# Side-chain changes in a nanobody designed against a DUF2849 domain-containing protein

Target, a DUF2849 domain-containing protein from Gammaproteobacteria: MKKLLVIRNQNNHYLGRHGEWLDGSHVSALFRTEHRDAALNELFETNIRDFDLRGEILECEIDKHGYPVVELINPIAAVPDAMPATERAGGEALADDNTAT

Starting nanobody binder, numbered sequentially along the chain: QVQLVESGGGSVQAGGSLRLSCVASGDTYSIFAVGWFRQAPGKEREGVAALKLIYGRPYYADSVKGRFTVSLDNAKNTVYLQMNSLKPEDTALYYCAASDEGLLYYFRAKEYKYWGQGTQVTVSA

Predicted structure:
Amino acid sequence: MKKLLVIRNQNNHYLGRHGEWLDGSHVSALFRTEHRDAALNELFETNIRDFDLRGEILECEIDKHGYPVVELINPIAAVPDAMPATERAGGEALADDNTAT
Amino acid sequence: QVQLVESGGGSVQAGGSLRLSCVASGDTYSIFAVGWFRQAPGKEREGVAALKLIYGRPYYADSVKGRFTVSLDNAKNTVYLQMNSLKPEDTALYYCAASDEGLLYYFRAKEYKYWGQGTQVTVSA
């Protein structure tokens, strides 16, 4: 009955709660909404900030915990033996890191 | 599950300031929006301010624009409501609410899944 909408980009990554792009391995962090208008608005606002975005709204099933069921299509490679991401820069943000400044 | 705890309420004279805090715990990675609502005796609950976590976009009711500021300390999982130039009509029980989805209307209480128990703000003339 209830379906969730998520946003996927041209690299098969999903929009996260801070505007980052995620591979979908951590579904609780994905932007999601049941409202198509909210999803369209968010896609539009994201596209303003990411000129090259080719994004789509994807309808998903909901798992038993209320999270979106998505496919892990393009896994983001882990940094193999860098300092633990929780402590250091080796875990530069997945979404952004290389912009601005 | 997300738990929300408000604090910072109290009594203040008109023209004064208070800062409310809303501390989130539990599955906080799933939070996408936080809203502040208030309810005065005999009145309906109304939205006051909200924060969409994507890009930190704030929303304000017309009655509080320029006086109230919502902000986030992500490291502490805490959302603040700075209330300045307080008026007696701001007297109410203030609630923090959170959504684990993108919202259509940020001041519609039904859109919010998680709620705190409220903190009282009293503004005397």
């Amino acid at each position: 009955m209830k379906k969730l909408l998520v946003i996927r980009n041209q690299n098969n990554h999903y929009l996260g709660r801070h505007g980052e792009w995620l591979d979908g391995s951590h579904v609780s962090a994905l932007f999601r909404t049941e409202h198509r208008d909210a999803a369209l608005n968010e896609l539009f606002e994201t596209n303003i900030r990411d000129f090259d975005l080719r994004g789509e709204i994807l309808e998903c099933e909901i798992d038993k915990h209320g999270y979106p069921v998505v496919e892990l299509i393009n896994p983001i490679a882990a940094v193999p033996d860098a300092m633990p991401a929780t402590e250091r820069a080796g875990g530069e943000a997945l979404a952004d890191d290389n912009t601005a400044t | 599950q997300v738990q929300l705890v408000e604090s910072g309420g109290g009594s203040v004279q008109a023209g004064g300031s208070l800062r409310l805090s809303c501390v989130a715990s539990g599955d906080t990675y799933s939070i996408f929006a936080v809203g502040w609502f208030r309810q005065a005796p005999g009145k309906e609950r109304e939205g006051v301010a909200a924060l969409k976590l994507i890009y930190g976009r704030p929303y304000y009711a017309d009655s509080v624009k320029g006086r109230f500021t919502v902000s986030l300390d992500n490291a502490k999982n805490t959302v603040y409501l700075q209330m300045n130039s307080l008026k007696p009509e701001d007297t109410a029980l203030y609630y923090c609410a959170a959504s684990d989805e993108g919202l259509l209307y940020y001041f519609r209480a039904k859109e919010y899944k998680y709620w705190g128990q409220g903190t009282q703000v009293t503004v005397s003339a």

All structures and binding changes described here were predicted computationally, not measured.

## The CDR loops around target Arg17, Arg32 and Arg49

The first candidate combined Thr28Asp and Phe32Leu in CDR1 with Lys52Asn in CDR2. The Thr28 backbone had hydrogen-bonded to target Arg17, Phe32 had rested on target Gly16, Arg17, Ala29, Leu30 and Phe31, and Lys52 had formed salt bridges with target Glu42 and Glu45. The predicted effect on binding was a severe impairment. No reliable pose emerged. Loss of the salt bridges was a plausible cause, although the three changes were not separated.

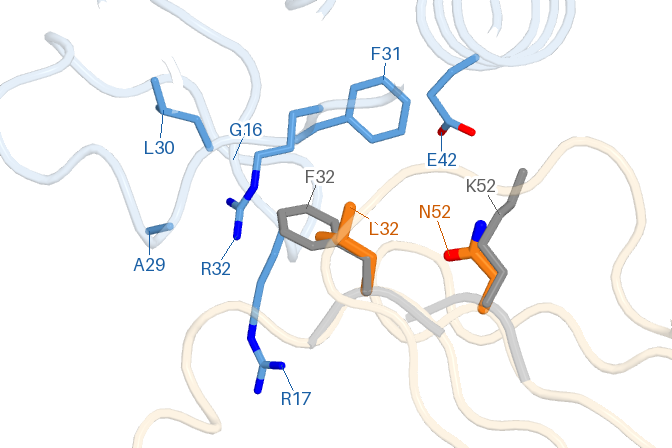
Phe32Leu and Lys52Asn laid onto the earlier pose near target Arg17, Phe31 and Glu42, with old side chains gray, new ones orange and target residues blue. Throughout, dashed lines are the polar contacts of just the one model drawn; a bond that most other predictions lack is treated as absent in the text.

The next candidate paired Phe32Leu with Glu101Tyr in CDR3. Glu101 had touched target Arg32 and Thr33 and bonded to the backbone of target Glu34, close to that residue's negative charge. These changes in the binder strengthened predicted binding, and the candidate became the baseline. Leu32 contacted target Arg17, Phe31 and Arg32, while Tyr101 lay against target Leu4, Arg32 and Glu34 and bonded to the target's Gly66 backbone. Backbone bonds to the two target arginines formed at binder Tyr29 and Ser30, and the one at Thr28 disappeared. Relief of charge repulsion, a better-seated CDR1, or both may have helped.

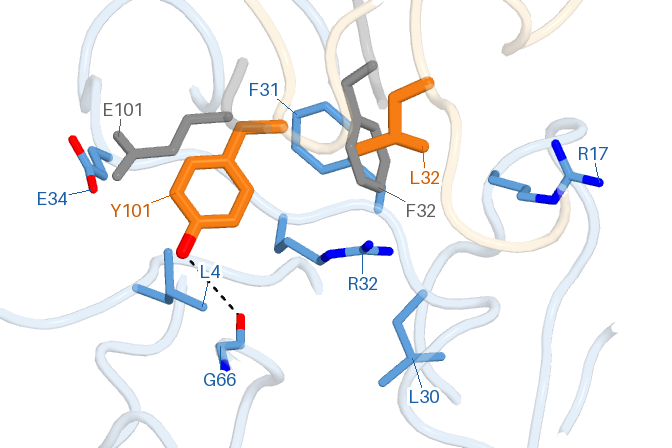
Phe32Leu and Glu101Tyr with target Leu4, Arg17, Phe31, Arg32 and Glu34.

Tyr29Asn and Ile31Gln altered CDR1 residues whose backbones bonded to target Arg17; Tyr29 also touched target Ser28. Were these changes adopted, the target was predicted to be held far more weakly. The binder could not be placed with confidence. The original, more hydrophobic side chains may have supported the loop shape that presented those backbone groups.

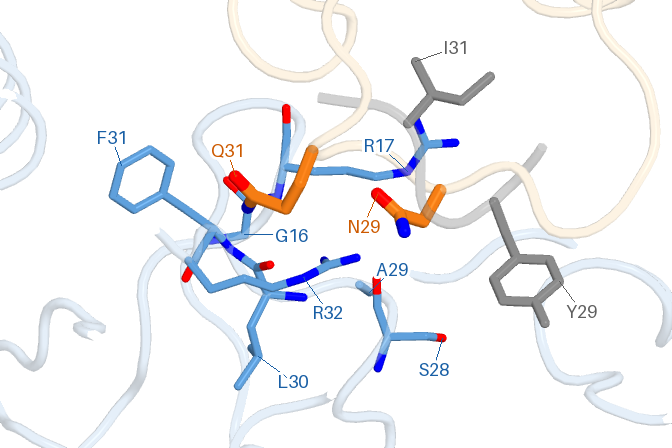
Tyr29Asn and Ile31Gln laid onto the earlier pose near target Arg17, Ser28 and Arg32.

Tyr55Leu in CDR2 was tested with Leu103Arg in CDR3. Tyr55 had contacted target Gly19 and Arg49 and hydrogen-bonded to target Thr46, whereas Leu103 had only grazed target His35 and Ala38. Judged against the baseline, the pair conferred greatly diminished predicted binding. Without a dependable pose, the loss of an aromatic ring could not be distinguished from the added charge as the cause.

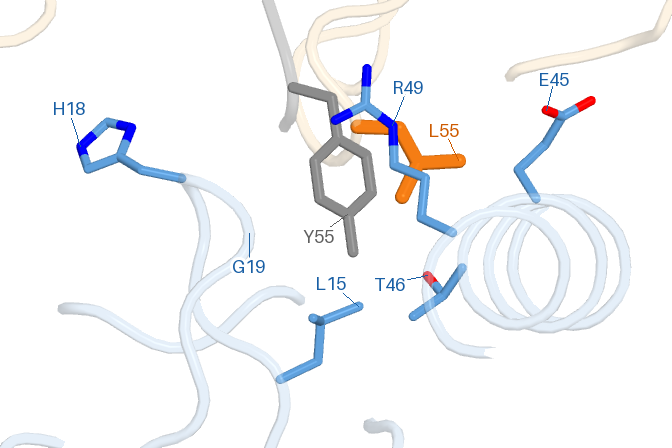
Tyr55Leu with target Gly19, Thr46 and Arg49.

Tyr29Thr and Asp100Glu changed CDR1 and CDR3 residues that bonded through their backbones to target Arg17 and Arg32, respectively. The computed outcome was no real change in binding, and the baseline was retained. Both bonds persisted, which probably explained the tolerance, although position 29 no longer touched target Ser28 and binder Tyr101 lost its bond to target Gly66.

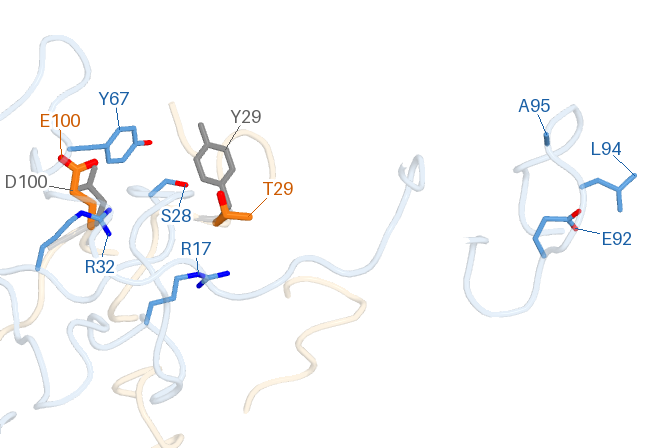
Tyr29Thr and Asp100Glu with target Arg17, Ser28 and Arg32.

Asp100Ser alone removed the charge from the residue whose backbone bonded to target Arg32. The prediction was a probable wash, and the change was not kept. Ser100 made the same bond, suggesting that the main chain mattered more here than the acid. Binder Leu104 moved from target His35 to Ala38 and Asn41, and binder Tyr101 again lost its bond to target Gly66.

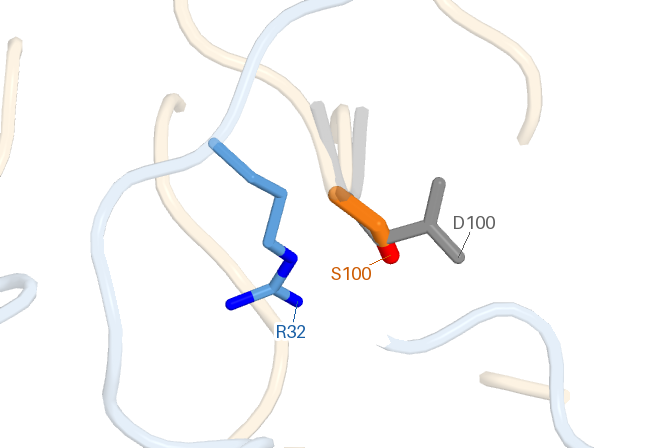
Asp100Ser beside target Arg32.

## CDR1 and CDR2 along the target's Arg17 loop and its surroundings

Thr28Ile and Val34Tyr were introduced together in CDR1. In the baseline, Thr28 only brushed target Arg17, and Val34 had no persistent target contact. This pair of binder changes strengthened modelled binding and was carried forward. The Ile28 backbone bonded to target Arg17, while Tyr34 still made no lasting contact. In CDR2, Leu53 gained packing against target His18, and Ile54 against target Gly19. The benefit may therefore have come from a resettling of the loops, attributable to neither change alone.

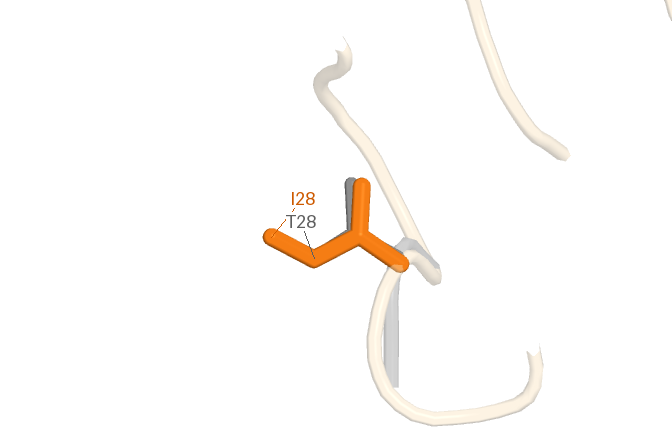
Thr28Ile, with no target residue near enough to be drawn.

Tyr29Asp was then combined with Leu53Trp. The Tyr29 backbone had bonded to target Arg17, and Leu53 had lain against target Arg17 and His18. With both adopted, the target was expected to be held much more weakly. Yet Asp29 added a salt bridge to target Arg17, and Trp53 a hydrogen bond to target His18. Although binder Lys52 lost its packing against target Glu42, the contacts did not readily explain so large a loss.

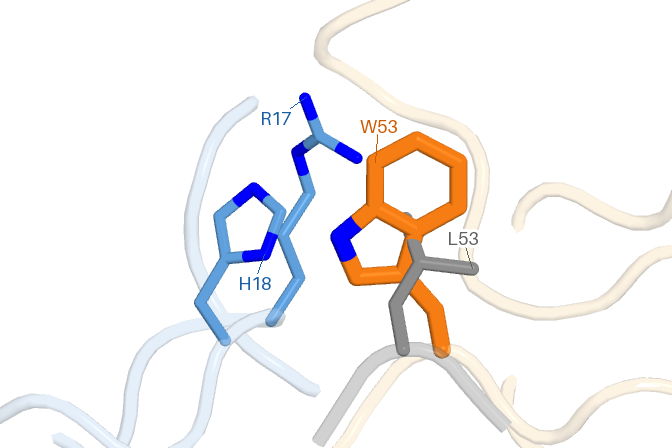
Leu53Trp with target Arg17 and His18.

Tyr55Arg placed a positive charge where the ring had met target Gly19 and Arg49. Relative to the baseline, it conferred essentially no change in predicted binding and was set aside. Arg55 formed a salt bridge with target Glu42 but lay against the like-charged target Arg49, and binder Lys52 lost its packing against Glu42. Gains and costs may have cancelled on this helix of mixed charge.

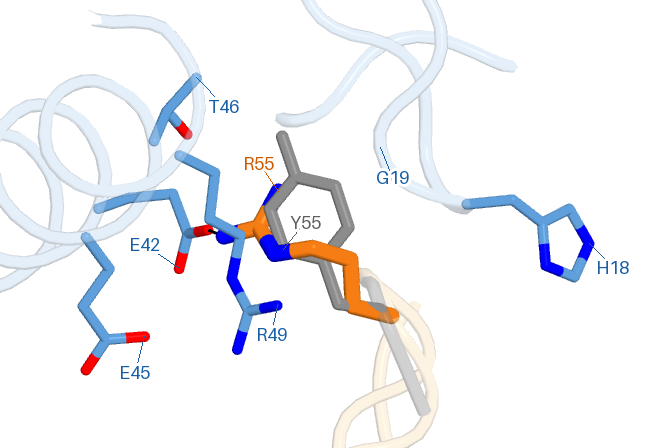
Tyr55Arg with target Gly19, Glu42 and Arg49.

Ser30Arg enlarged a CDR1 residue that touched target Tyr67 and bonded through its backbone to target Arg32. The predicted outcome was a loss of binding. Arg30 kept both contacts and bonded to the backbone of target His65, but it brought positive charge close to target Arg32, and binder Ile28 lost its bond to target Arg17. These costs apparently outweighed the additions, including a bond from binder Asp27 to target Tyr67.

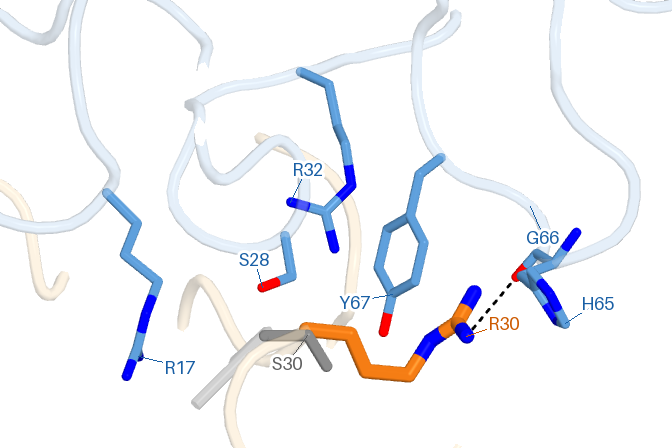
Ser30Arg with target Arg32, His65 and Tyr67.

Ile31Gly removed the side chain from a residue that engaged target Arg17 through its backbone. The modelled effect on binding was a probable impairment. Gly31 retained the bond, but the pose shifted and the bond from binder Ile28 to target Arg17 was lost. Glycine's flexibility may have loosened a loop that the branched isoleucine had steadied.

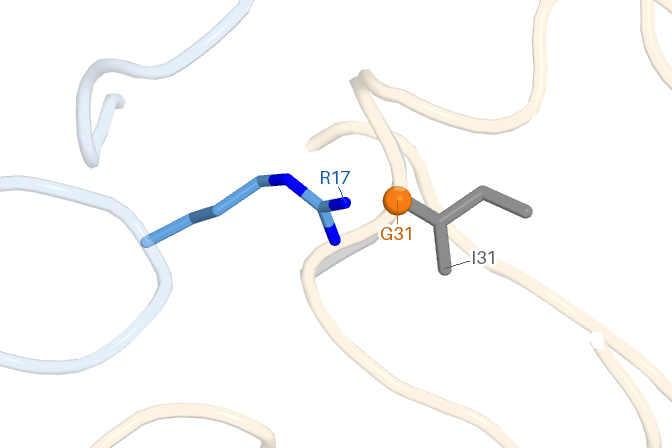
Ile31Gly beside target Arg17, with the old binder laid onto the new pose.

Leu32Met altered the CDR1 residue nestled against target Arg17, Phe31 and Arg32. This change in the binder weakened predicted binding. Met32 still touched target Arg17 and Phe31 but reached target Leu30 in place of Arg32, much as the original phenylalanine had. The shorter, branched leucine appeared to fit this site better.

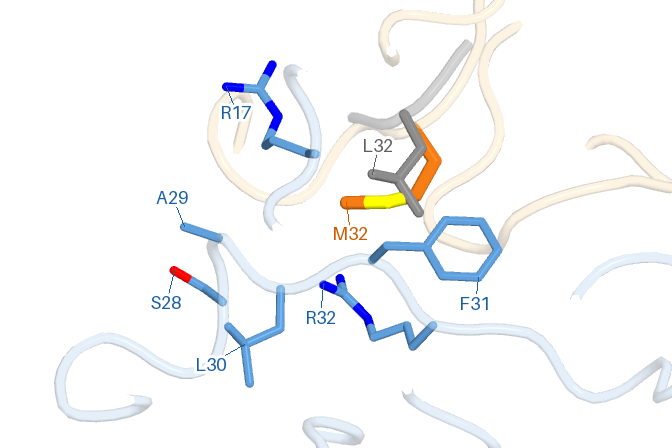
Leu32Met with target Arg17, Leu30, Phe31 and Arg32.

Ile54Tyr replaced a CDR2 residue that packed among target Leu15, Arg17, Gly19, Phe31 and Glu42 and shared a main-chain hydrogen bond with that arginine. Had it been adopted, the target would by prediction have been held far more weakly. Tyr54 kept the main-chain bond and reached target His18 and Thr46, but lost target Leu15 and Phe31. Binder Ile28, Lys52 and Tyr55 also lost contacts. The larger, polar-tipped ring probably could not occupy the hydrophobic site that isoleucine had filled.

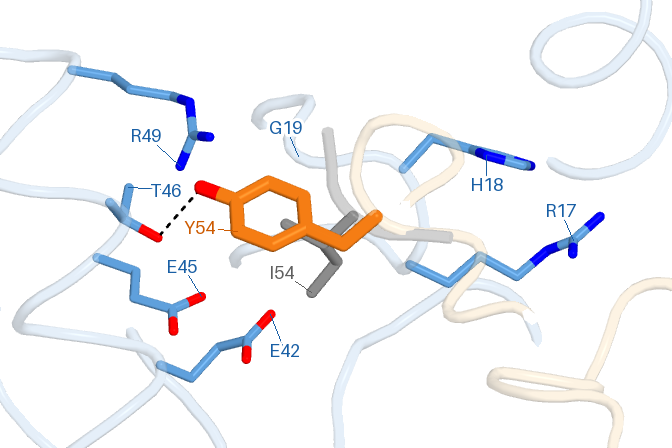
Ile54Tyr with target Arg17, His18, Gly19, Glu42 and Thr46.

## CDR3 and CDR2 from target Glu34 to Arg49

Tyr101Gln changed the CDR3 residue lying against target Leu4, Arg32 and Glu34. Judged against the baseline, it conferred improved predicted binding and was adopted. Gln101 contacted target Thr33 and Glu34 and bonded to the latter's backbone. The starting glutamate had made the same bond, so the neutral amide plausibly recovered it without placing two acids side by side.

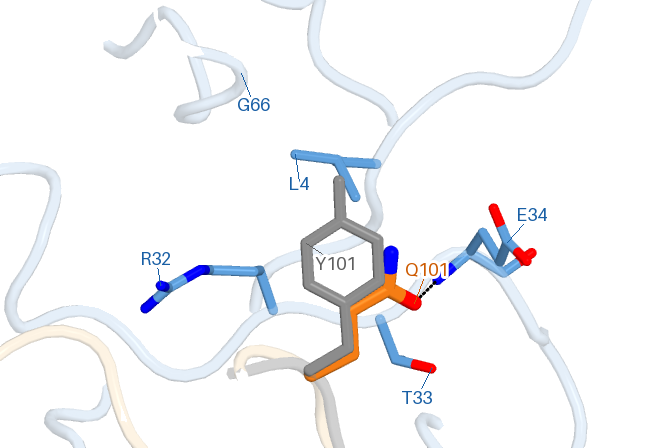
Tyr101Gln with target Leu4, Arg32, Thr33 and Glu34.

Tyr55Glu was paired with Leu104His. Tyr55 had touched target Gly19 and Arg49 and bonded to that glycine's backbone, while Leu104 had rested on target Asp37, Ala38 and Asn41. The outcome was a computed loss of binding. Glu55 formed a salt bridge with target Arg49 but gave up target Gly19, and His104 no longer reached target Asn41. Poorer packing at either position may have outweighed the new charge pair.

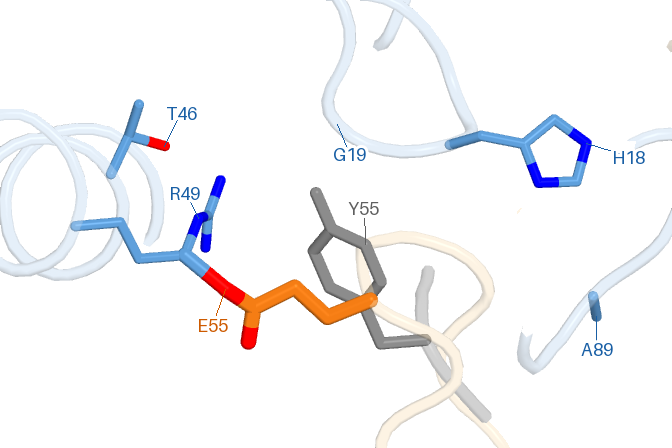
Tyr55Glu with target Gly19, Thr46 and Arg49.

Another candidate combined Tyr55Phe and Gly56Ser in CDR2 with Tyr105Asn in CDR3. Tyr55 had the same contacts with target Gly19 and Arg49, Gly56 had no stable target contact, and Tyr105 only skimmed target Asp37. The predicted effect on binding was a probable improvement, and all three were kept. Phe55 lost the bond to target Gly19 and lay against target Thr46 and Arg49, while neither Ser56 nor Asn105 engaged the target consistently. The hydroxyl at position 55 thus seemed dispensable, but the source of the gain remained unresolved.

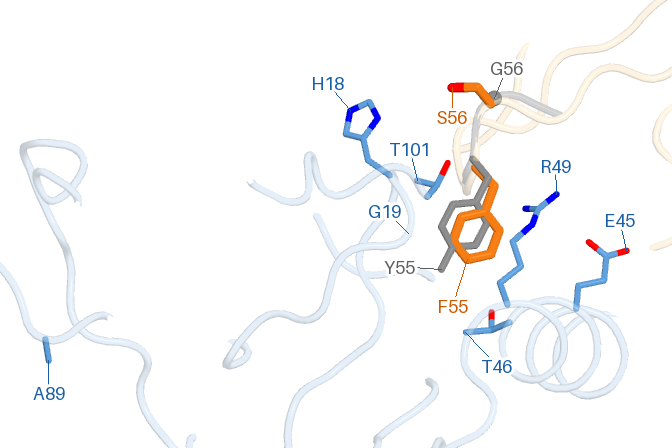
Tyr55Phe and Gly56Ser with target Gly19, Thr46 and Arg49.

## The whole interface

This last candidate was the best overall, with predicted binding far better than that of the starting design and a confidently modelled interface. It carried Thr28Ile, Phe32Leu, Val34Tyr, Tyr55Phe, Gly56Ser, Glu101Gln and Tyr105Asn.

Final nanobody: QVQLVESGGGSVQAGGSLRLSCVASGDIYSILAYGWFRQAPGKEREGVAALKLIFSRPYYADSVKGRFTVSLDNAKNTVYLQMNSLKPEDTALYYCAASDQGLLNYFRAKEYKYWGQGTQVTVSA

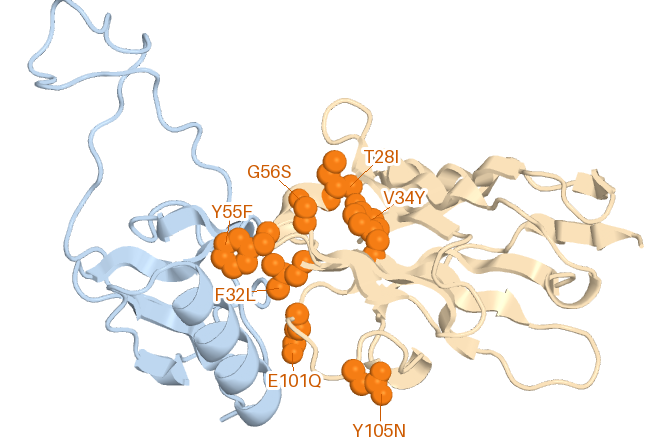
The final complex, with the target pale blue, the binder pale orange and side chains that differ from the start shown as orange spheres.

The predictions favored a binder that held two target arginines through its backbone, with positions 28, 29, 31 and 54 bonding to Arg17 and positions 30, 100 and 102 to Arg32. Branched hydrophobic side chains suited the surrounding binder positions: Ile31 apparently for loop shape, and Leu32 and Ile54 for packing against target Phe31. Binder position 100 accepted aspartate, glutamate or serine.

Along the target helix, the favored design kept binder Lys52 paired with target Glu42 and Glu45, and binder Arg57 with Glu45. It placed binder Leu104 on target Asp37, Ala38 and Asn41, and an aromatic ring at position 55 against target Arg49, although arginine was tolerated in place of tyrosine. Beside target Glu34, neutral glutamine was preferred at binder position 101.

The predictions argued against arginine at binder position 30, glycine at 31, methionine at 32 and especially tyrosine at 54. Replacing binder Lys52, Leu53, Leu103 or Leu104 also looked unfavorable, though each was tested only alongside other changes. Added salt bridges did not ensure a predicted gain, and the favored designs preserved the hydrophobic fit and backbone bonds while keeping like charges apart.